The target is a dehydrogenase from Natrinema.

Target sequence: MTIIARFEVIPVHDGSLSEDIAQAIDALDEFDISYKMTATDTVIEANDVDEVFEAIQAAHNAVEADRIITSVEVDDQGSDQHAEDRVKSVASVLGRDPEKNM

Starting nanobody, numbered sequentially along the chain: QVQLVESGGGLVQAGGSLRLSCGASGTDEGMSAMGWYRQASGKQRELVASIRINGGTNYADSVKGRFTISRDNAKNTVYLQMNSLKPEDTAVYYCKARLRQDDWMTFYWGQGTQVTVSS

Predicted starting complex, target first:
Amino acid sequence: MTIIARFEVIPVHDGSLSEDIAQAIDALDEFDISYKMTATDTVIEANDVDEVFEAIQAAHNAVEADRIITSVEVDDQGSDQHAEDRVKSVASVLGRDPEKNM
Amino acid sequence: QVQLVESGGGLVQAGGSLRLSCGASGTDEGMSAMGWYRQASGKQRELVASIRINGGTNYADSVKGRFTISRDNAKNTVYLQMNSLKPEDTAVYYCKARLRQDDWMTFYWGQGTQVTVSS
Repeated sequence: MTIIARFEVIPVHDGSLSEDIAQAIDALDEFDISYKMTATDTVIEANDVDEVFEAIQAAHNAVEADRIITSVEVDDQGSDQHAEDRVKSVASVLGRDPEKNM
Repeated sequence: QVQLVESGGGLVQAGGSLRLSCGASGTDEGMSAMGWYRQASGKQRELVASIRINGGTNYADSVKGRFTISRDNAKNTVYLQMNSLKPEDTAVYYCKARLRQDDWMTFYWGQGTQVTVSS
């Protein structure tokens, strides 16, 4: 099963956040996930939802701040489906190519 | 393409030592998290030792005090020093490392190197 998630760990303090964010990302390295840091968040692709939540918890806990805001979105499909497969699935239900109606 | 290449396996008598090496080819990217796993015939693959980029290590109980994992970041290489080898250590040893590929940080596996410990 493929899980796609995104998350952001935001330490709330004055000053630079770069070291805190680096520690959060470094914490992901031991988990059985793939990840990509974007300009706004970090995207995870994994096969086990438990690994996803454990990795995000480790990232949150790696930041040393008095107040930390962590936002998480997890898309846990019941099948091994990537984003491209979702478009194909909608086309099958519609009986037409959804790209032509966009 | 990116490949992890193990070396240093072979046949050794019980009580002997071997040093396994693992390096990445097909990339200039450094390995971050690294580990050694082994799979004996008819058994599941198991973690032997792991090392993080900051140097933190973990060991399976069965190898503590006998095996040492280390890394050389300048050579982009991880090592497993195996001392006081026992016949129970006979297995295929696999390197696992995280590398950047197309902006993704993903684990890769090596093809394995056989270690055989004779009594």

All structures and binding effects described here are computational predictions, not measurements.

The first round, I53L/R98L/M105F, is expected to reduce affinity. In the starting nanobody, R98 of CDR3 forms a salt bridge with target D29 and hydrogen bonds to the backbone of target D29, F31 and I33. Binder M105 pairs its backbone with that of target Y35, while I53 of CDR2 only grazes target D26. Leucine cannot reproduce the arginine's polar contacts, which may contribute, but the variant has no reliably modelled binding mode. The starting sequence remains the working design.

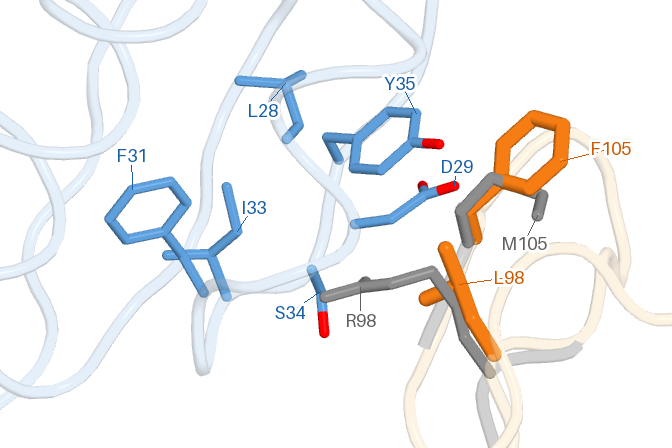
R98L and M105F near target D29, F31, I33 and Y35, with old side chains in gray, new ones in orange and target residues in blue. Only one of the repeated predictions is pictured each time, with dashes for its possible hydrogen bonds; the description keeps to bonds found in a majority of the models.

R98V/D103Q/W104H/T106H, in the second round, is also predicted to be deleterious. Besides removing R98, it alters a CDR3 stretch that lies along the target's strands: D103 rests against target K36, T106 hydrogen bonds to target S34, and W104 covers target S34, Y35, K36, V43 and E45. A smaller, more polar histidine would probably cover this patch less well than tryptophan, although the variant cannot be placed with confidence.

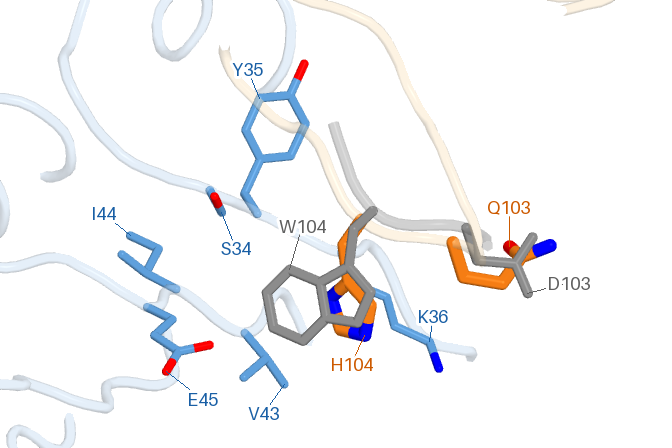
W104H and D103Q, superimposed on the earlier pose, beside target S34, Y35, K36, V43 and E45.

The third round introduces A33N/R52H/W104F/F107I and is expected to lower affinity. Beforehand, binder A33 lies against target D29, binder F107 meets target D32, and binder R52 brushes target E30. The new arrangement is uncertain. Phenylalanine keeps position 104 aromatic, so the loss may reflect a need for the larger indole ring, but the other three replacements could equally be responsible.

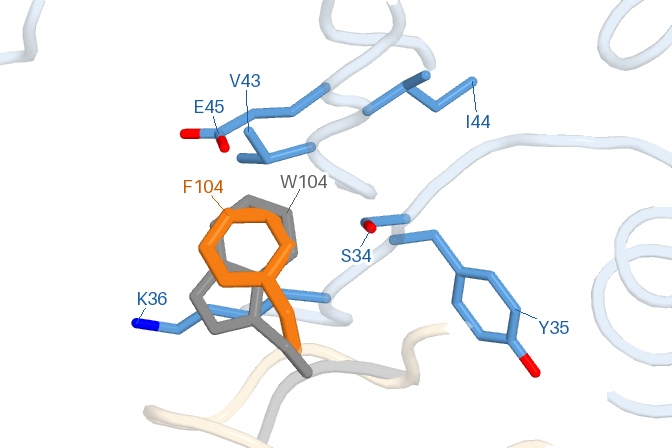
W104F against target S34, Y35, K36, V43 and E45.

In the fourth round, A33Y/M105I/F107P is expected to enhance affinity greatly. In CDR1, Y33 reaches both D29 and E30 of the target helix, where alanine reaches only D29. Binder I105 retains the packing and backbone hydrogen bond with target Y35, and P107 sits against target I33 instead of D32. Elsewhere, binder R52 and K96 gain hydrogen bonds to the backbone of target D26 and D29, respectively, while binder S32 loses its bond to D29.

Branched isoleucine favors an extended backbone and proline restricts backbone motion, so the pair may steady CDR3 against the target strand, though neither is tested alone. All three replacements enter the working design.

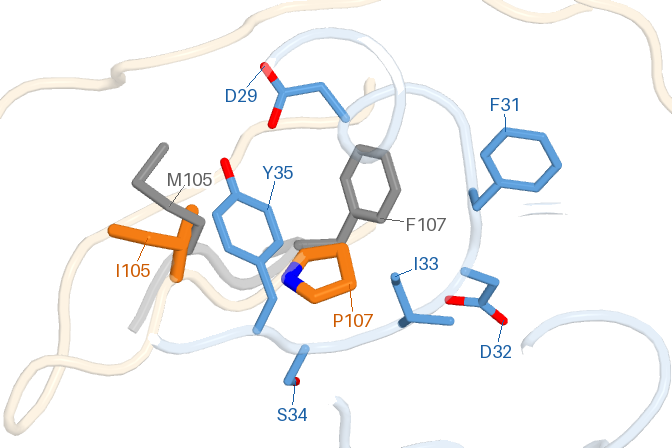
M105I and F107P alongside target D32, I33, S34 and Y35.

The fifth round, R52L/N58K, is predicted to be strongly deleterious. In the working design, R52 packs against target D26, bonds to its backbone and pairs with its charge, whereas binder N58 scarcely reaches target E30. No dependable complex emerges for the variant. Losing the arginine's polar contacts is a plausible cost at this stage, but the two effects cannot be separated.

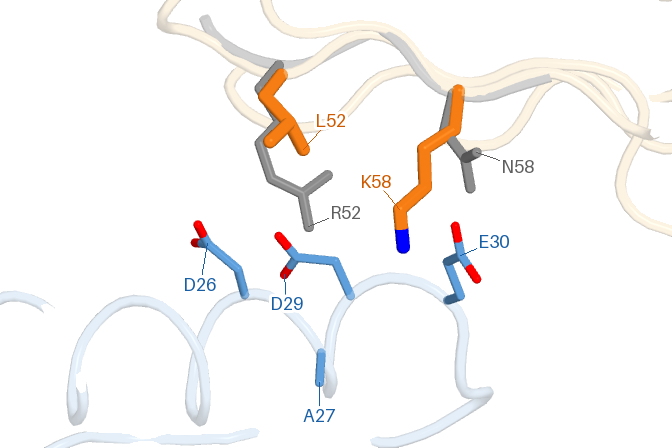
R52L and N58K, overlaid on the earlier pose, near target D26, D29 and E30.

G30I/R52L follows in the sixth round and is expected to reduce affinity. Binder position 30 makes no stable target contact as either glycine or isoleucine. L52 keeps only glancing contacts with target D26 and D29, without the salt bridge or hydrogen bond. Two losses sharing R52L suggest that the current working design relies on this arginine, which stays in place.

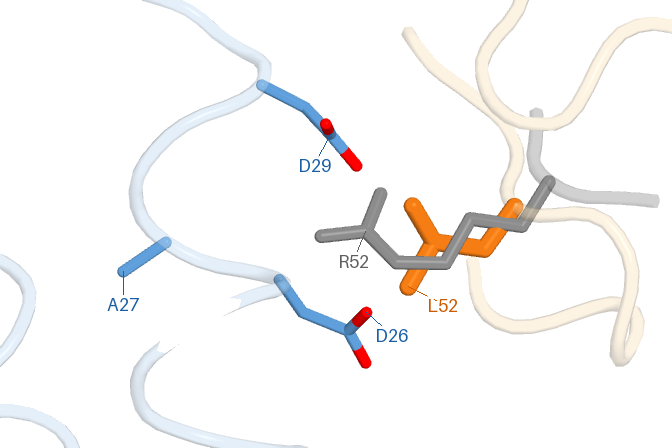
R52L facing target D26, A27 and D29.

The seventh round, G56R/N58K, is predicted to be beneficial. Binder K58 turns a marginal contact into a salt bridge with target E30, as suits a longer, positively charged side chain. Binder position 56 has no steady partner before or after, although arginine may add general attraction to this acidic surface. Both replacements are carried forward, and the result suggests that N58K was not the main liability in the fifth round.

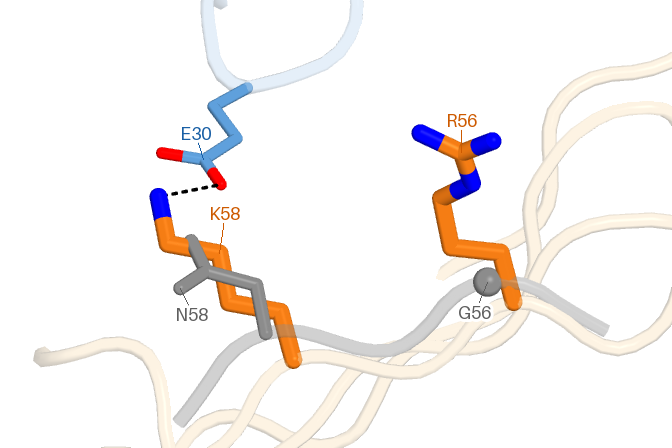
N58K and G56R with target E30.

For Y33H/R52K/R98Y/I105Y, in the eighth round, a large reduction in affinity is expected. Binder H33 still touches target D29 but no longer E30, and K52 keeps the salt bridge to target D26 while losing one that R52 now makes to D29. Binder Y98 also gives up a salt bridge to D29 and some backbone hydrogen bonds, whereas Y105 preserves the contacts with target Y35. Weaker engagement of the acidic helix is a reasonable explanation for the combined loss.

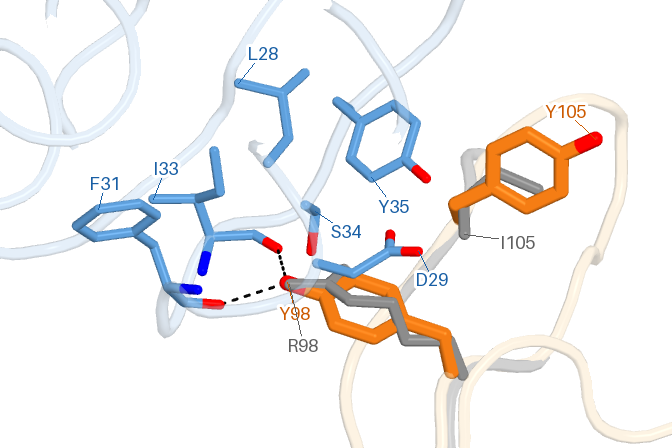
R98Y and I105Y near target D29, F31, I33 and Y35.

The ninth round brings R52Y/K96R, which is predicted to be markedly deleterious. Binder Y52 lies against target D26 and D29 and hydrogen bonds to E30, but cannot form the arginine's salt bridges. At binder position 96, the hydrogen bond moves from the backbone of target D29 to that of F31, and a salt bridge to target D32 appears. The new contacts apparently fail to compensate for those displaced, and the working design is unchanged.

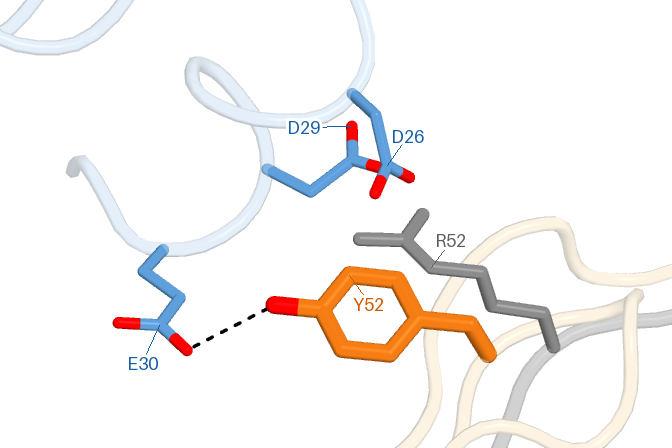
R52Y among target D26, D29 and E30.

In the tenth round, M34W/R98S is expected to enhance affinity. Binder S98 only skims target D29, giving up the arginine's salt bridge and backbone hydrogen bonds, and binder position 34 has no persistent target contact in either form. Two framework residues gain contacts: Y37 bonds to the backbone of target E30, and W109 settles against target D32. Binder Y33, meanwhile, loses touch with E30.

The local contacts do not explain the gain. A small residue at 98, or an internal adjustment around W34, may let the nanobody seat itself differently. Both replacements are retained.

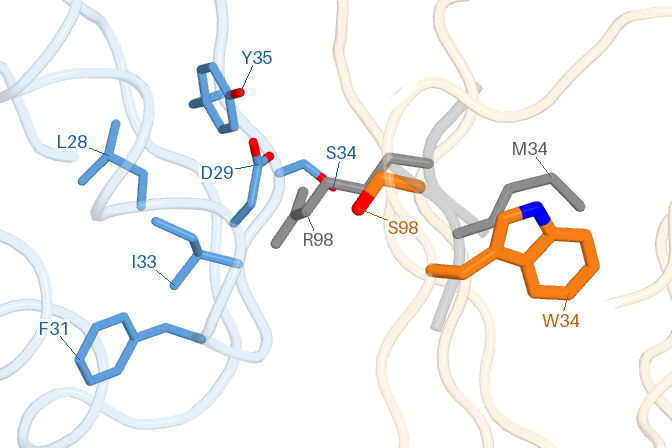
R98S and M34W with target D29, F31, I33 and Y35.

The eleventh round, M31P/R52K/T106N, is predicted to be neutral. Binder K52 keeps the backbone bond to target D26 and the salt bridge to D29, but loses its packing and charge pairing with D26. Binder N106 hydrogen bonds to target S34, which T106 by now hardly touches, and binder S98 gains a bond to D29. Position 31 of the nanobody has no steady contact either way. Gains and losses may cancel, and the replacements are not adopted.

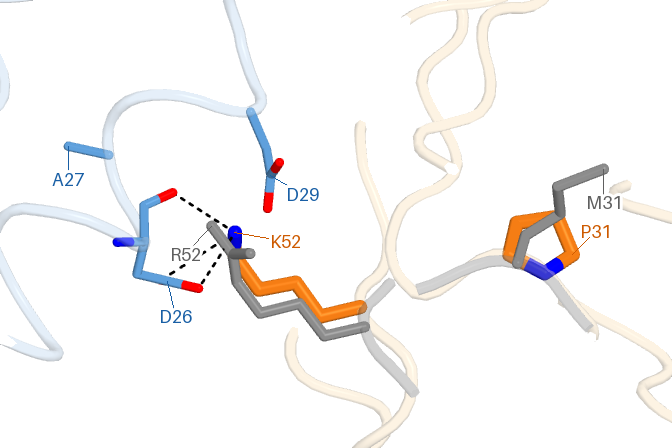
R52K and M31P, shown with target D26, A27 and D29.

R52L/D102G/D103E/T106N, in the twelfth round, is predicted to be beneficial. Binder N106 again bonds to target S34, and S98 to target D29. Binder L52 keeps just a slight contact with target D26, E103 touches target K36 more loosely than D103 does, and position 102 has no stable partner.

Because the same new hydrogen bonds appear in the preceding neutral round, they are unlikely to be the whole explanation. Glycine at 102 may ease the CDR3 turn, and it removes a negative charge from a binder facing an acidic site. All four replacements join the working design, showing that R52 is dispensable in this context despite the earlier losses.

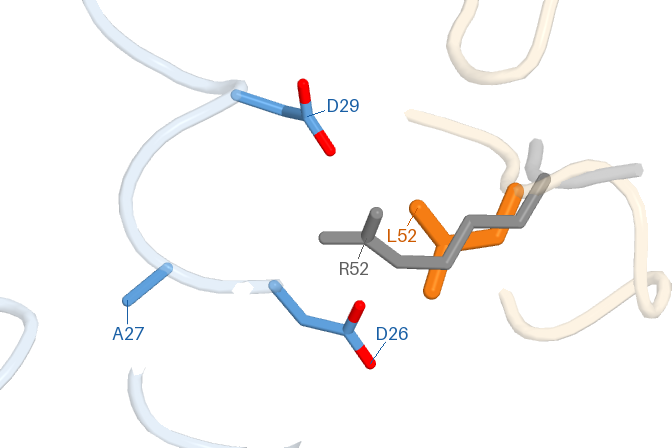
R52L beside target D26, A27 and D29.

The thirteenth round, Y33W/L52Y, is expected to leave affinity about the same. Binder W33 spans target D29 and E30, where tyrosine meets only D29, and Y52 packs against target D26 and bonds to its backbone. Binder K96 also gains a bond to the backbone of target F31. These added contacts bring no clear predicted advantage, so Y33 and L52 remain.

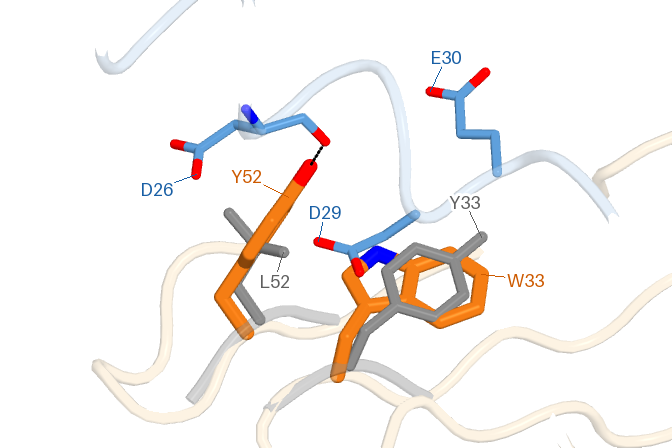
Y33W and L52Y against target D26, D29 and E30.

In the fourteenth round, D28S/N54D is predicted to be neutral. Neither binder position holds a steady contact with the target before or after. The pair moves a negative charge from CDR1 to CDR2 without altering net charge, which is consistent with the lack of effect. It is not carried forward.

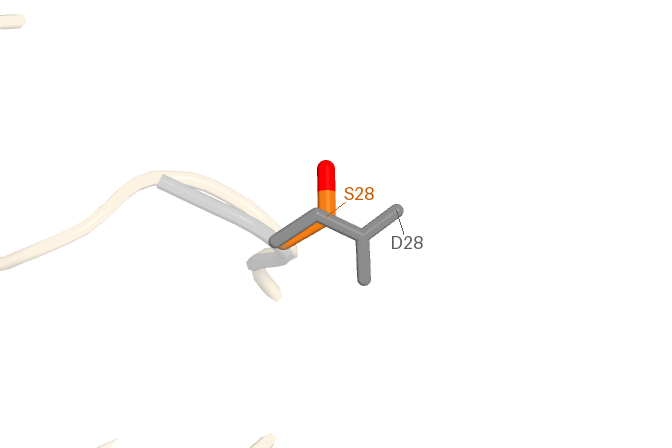
D28S on the nanobody, with no target residue close enough to be drawn.

Y33N/L52R/W104K/P107V, in the fifteenth round, is expected to reduce affinity sharply. It removes binder Y33 from target D29, P107 from target I33 and S34, and W104 from its broad patch on the strands. Lysine lacks the flat surface of tryptophan and would bring a positive charge near target K36. That may matter, but the variant's placement is unresolved, and restoring R52 does not rescue the combination.

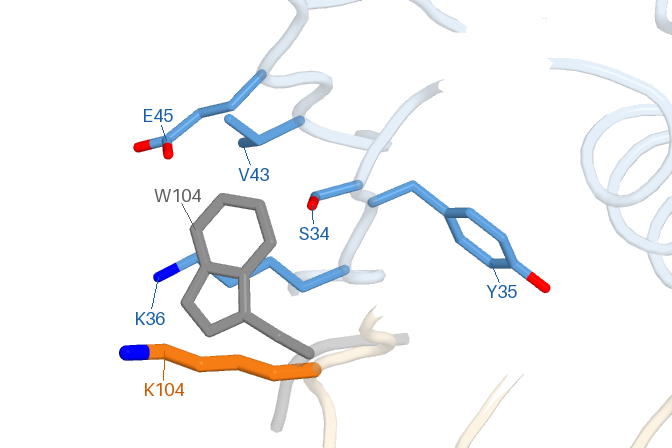
W104K, superimposed on the earlier pose, with target S34, Y35, K36, V43 and E45.

The sixteenth round, Y33F/E103I/P107F, is predicted to be strongly deleterious. Binder position 33 loses its hydroxyl beside target D29, position 103 becomes hydrophobic at the edge of target Y35 and K36, and a bulky ring replaces the proline against target I33 and S34. The complex cannot be modelled reliably even with W104 intact. Loss of the proline's restraint, shared with the previous round, is one possible cause.

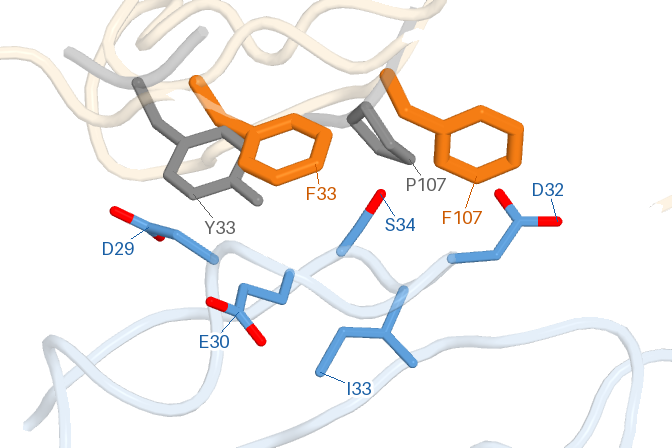
P107F and Y33F near target D29, E30, D32, I33 and S34.

The working design from the twelfth round is therefore the best overall, with a confidently modelled interface and a predicted affinity far above that of the start. It carries A33Y/M34W/R52L/G56R/N58K/R98S/D102G/D103E/M105I/T106N/F107P.

Final sequence: QVQLVESGGGLVQAGGSLRLSCGASGTDEGMSYWGWYRQASGKQRELVASILINGRTKYADSVKGRFTISRDNAKNTVYLQMNSLKPEDTAVYYCKASLRQGEWINPYWGQGTQVTVSS

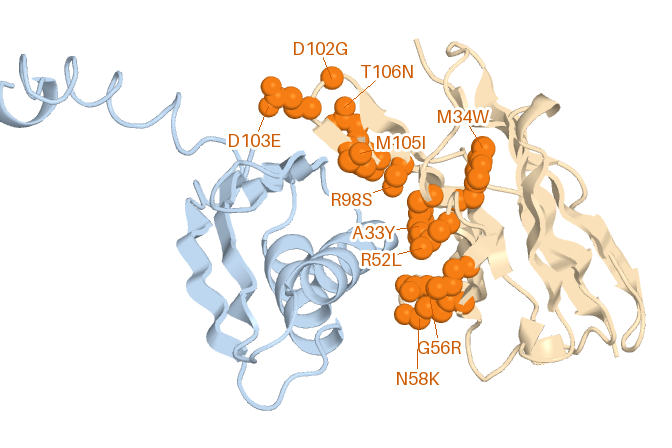
The final complex, with the target in pale blue, the binder in pale orange and side chains that differ from the start as orange spheres.

Taken together, the predictions favor a binder that engages both the target's strands and its acidic helix. Along the strands, they favor a broad tryptophan at binder position 104, isoleucine at 105 with its backbone paired to target Y35, a hydrogen-bonding asparagine at 106 and proline at 107. Around target D29 and E30, they favor tyrosine or tryptophan at binder position 33, lysines at 58 and 96, and a small polar serine at 98, accompanied by W34. Framework Y37 and L47 add contacts with target E30, and W109 with target D32.

The predictions disfavor combinations that replace W104 or P107, or that put leucine, valine or tyrosine at 98, although none of these changes is tested alone. The need for arginine at 52 depends on the surrounding sequence, and extra contacts do not by themselves raise predicted affinity.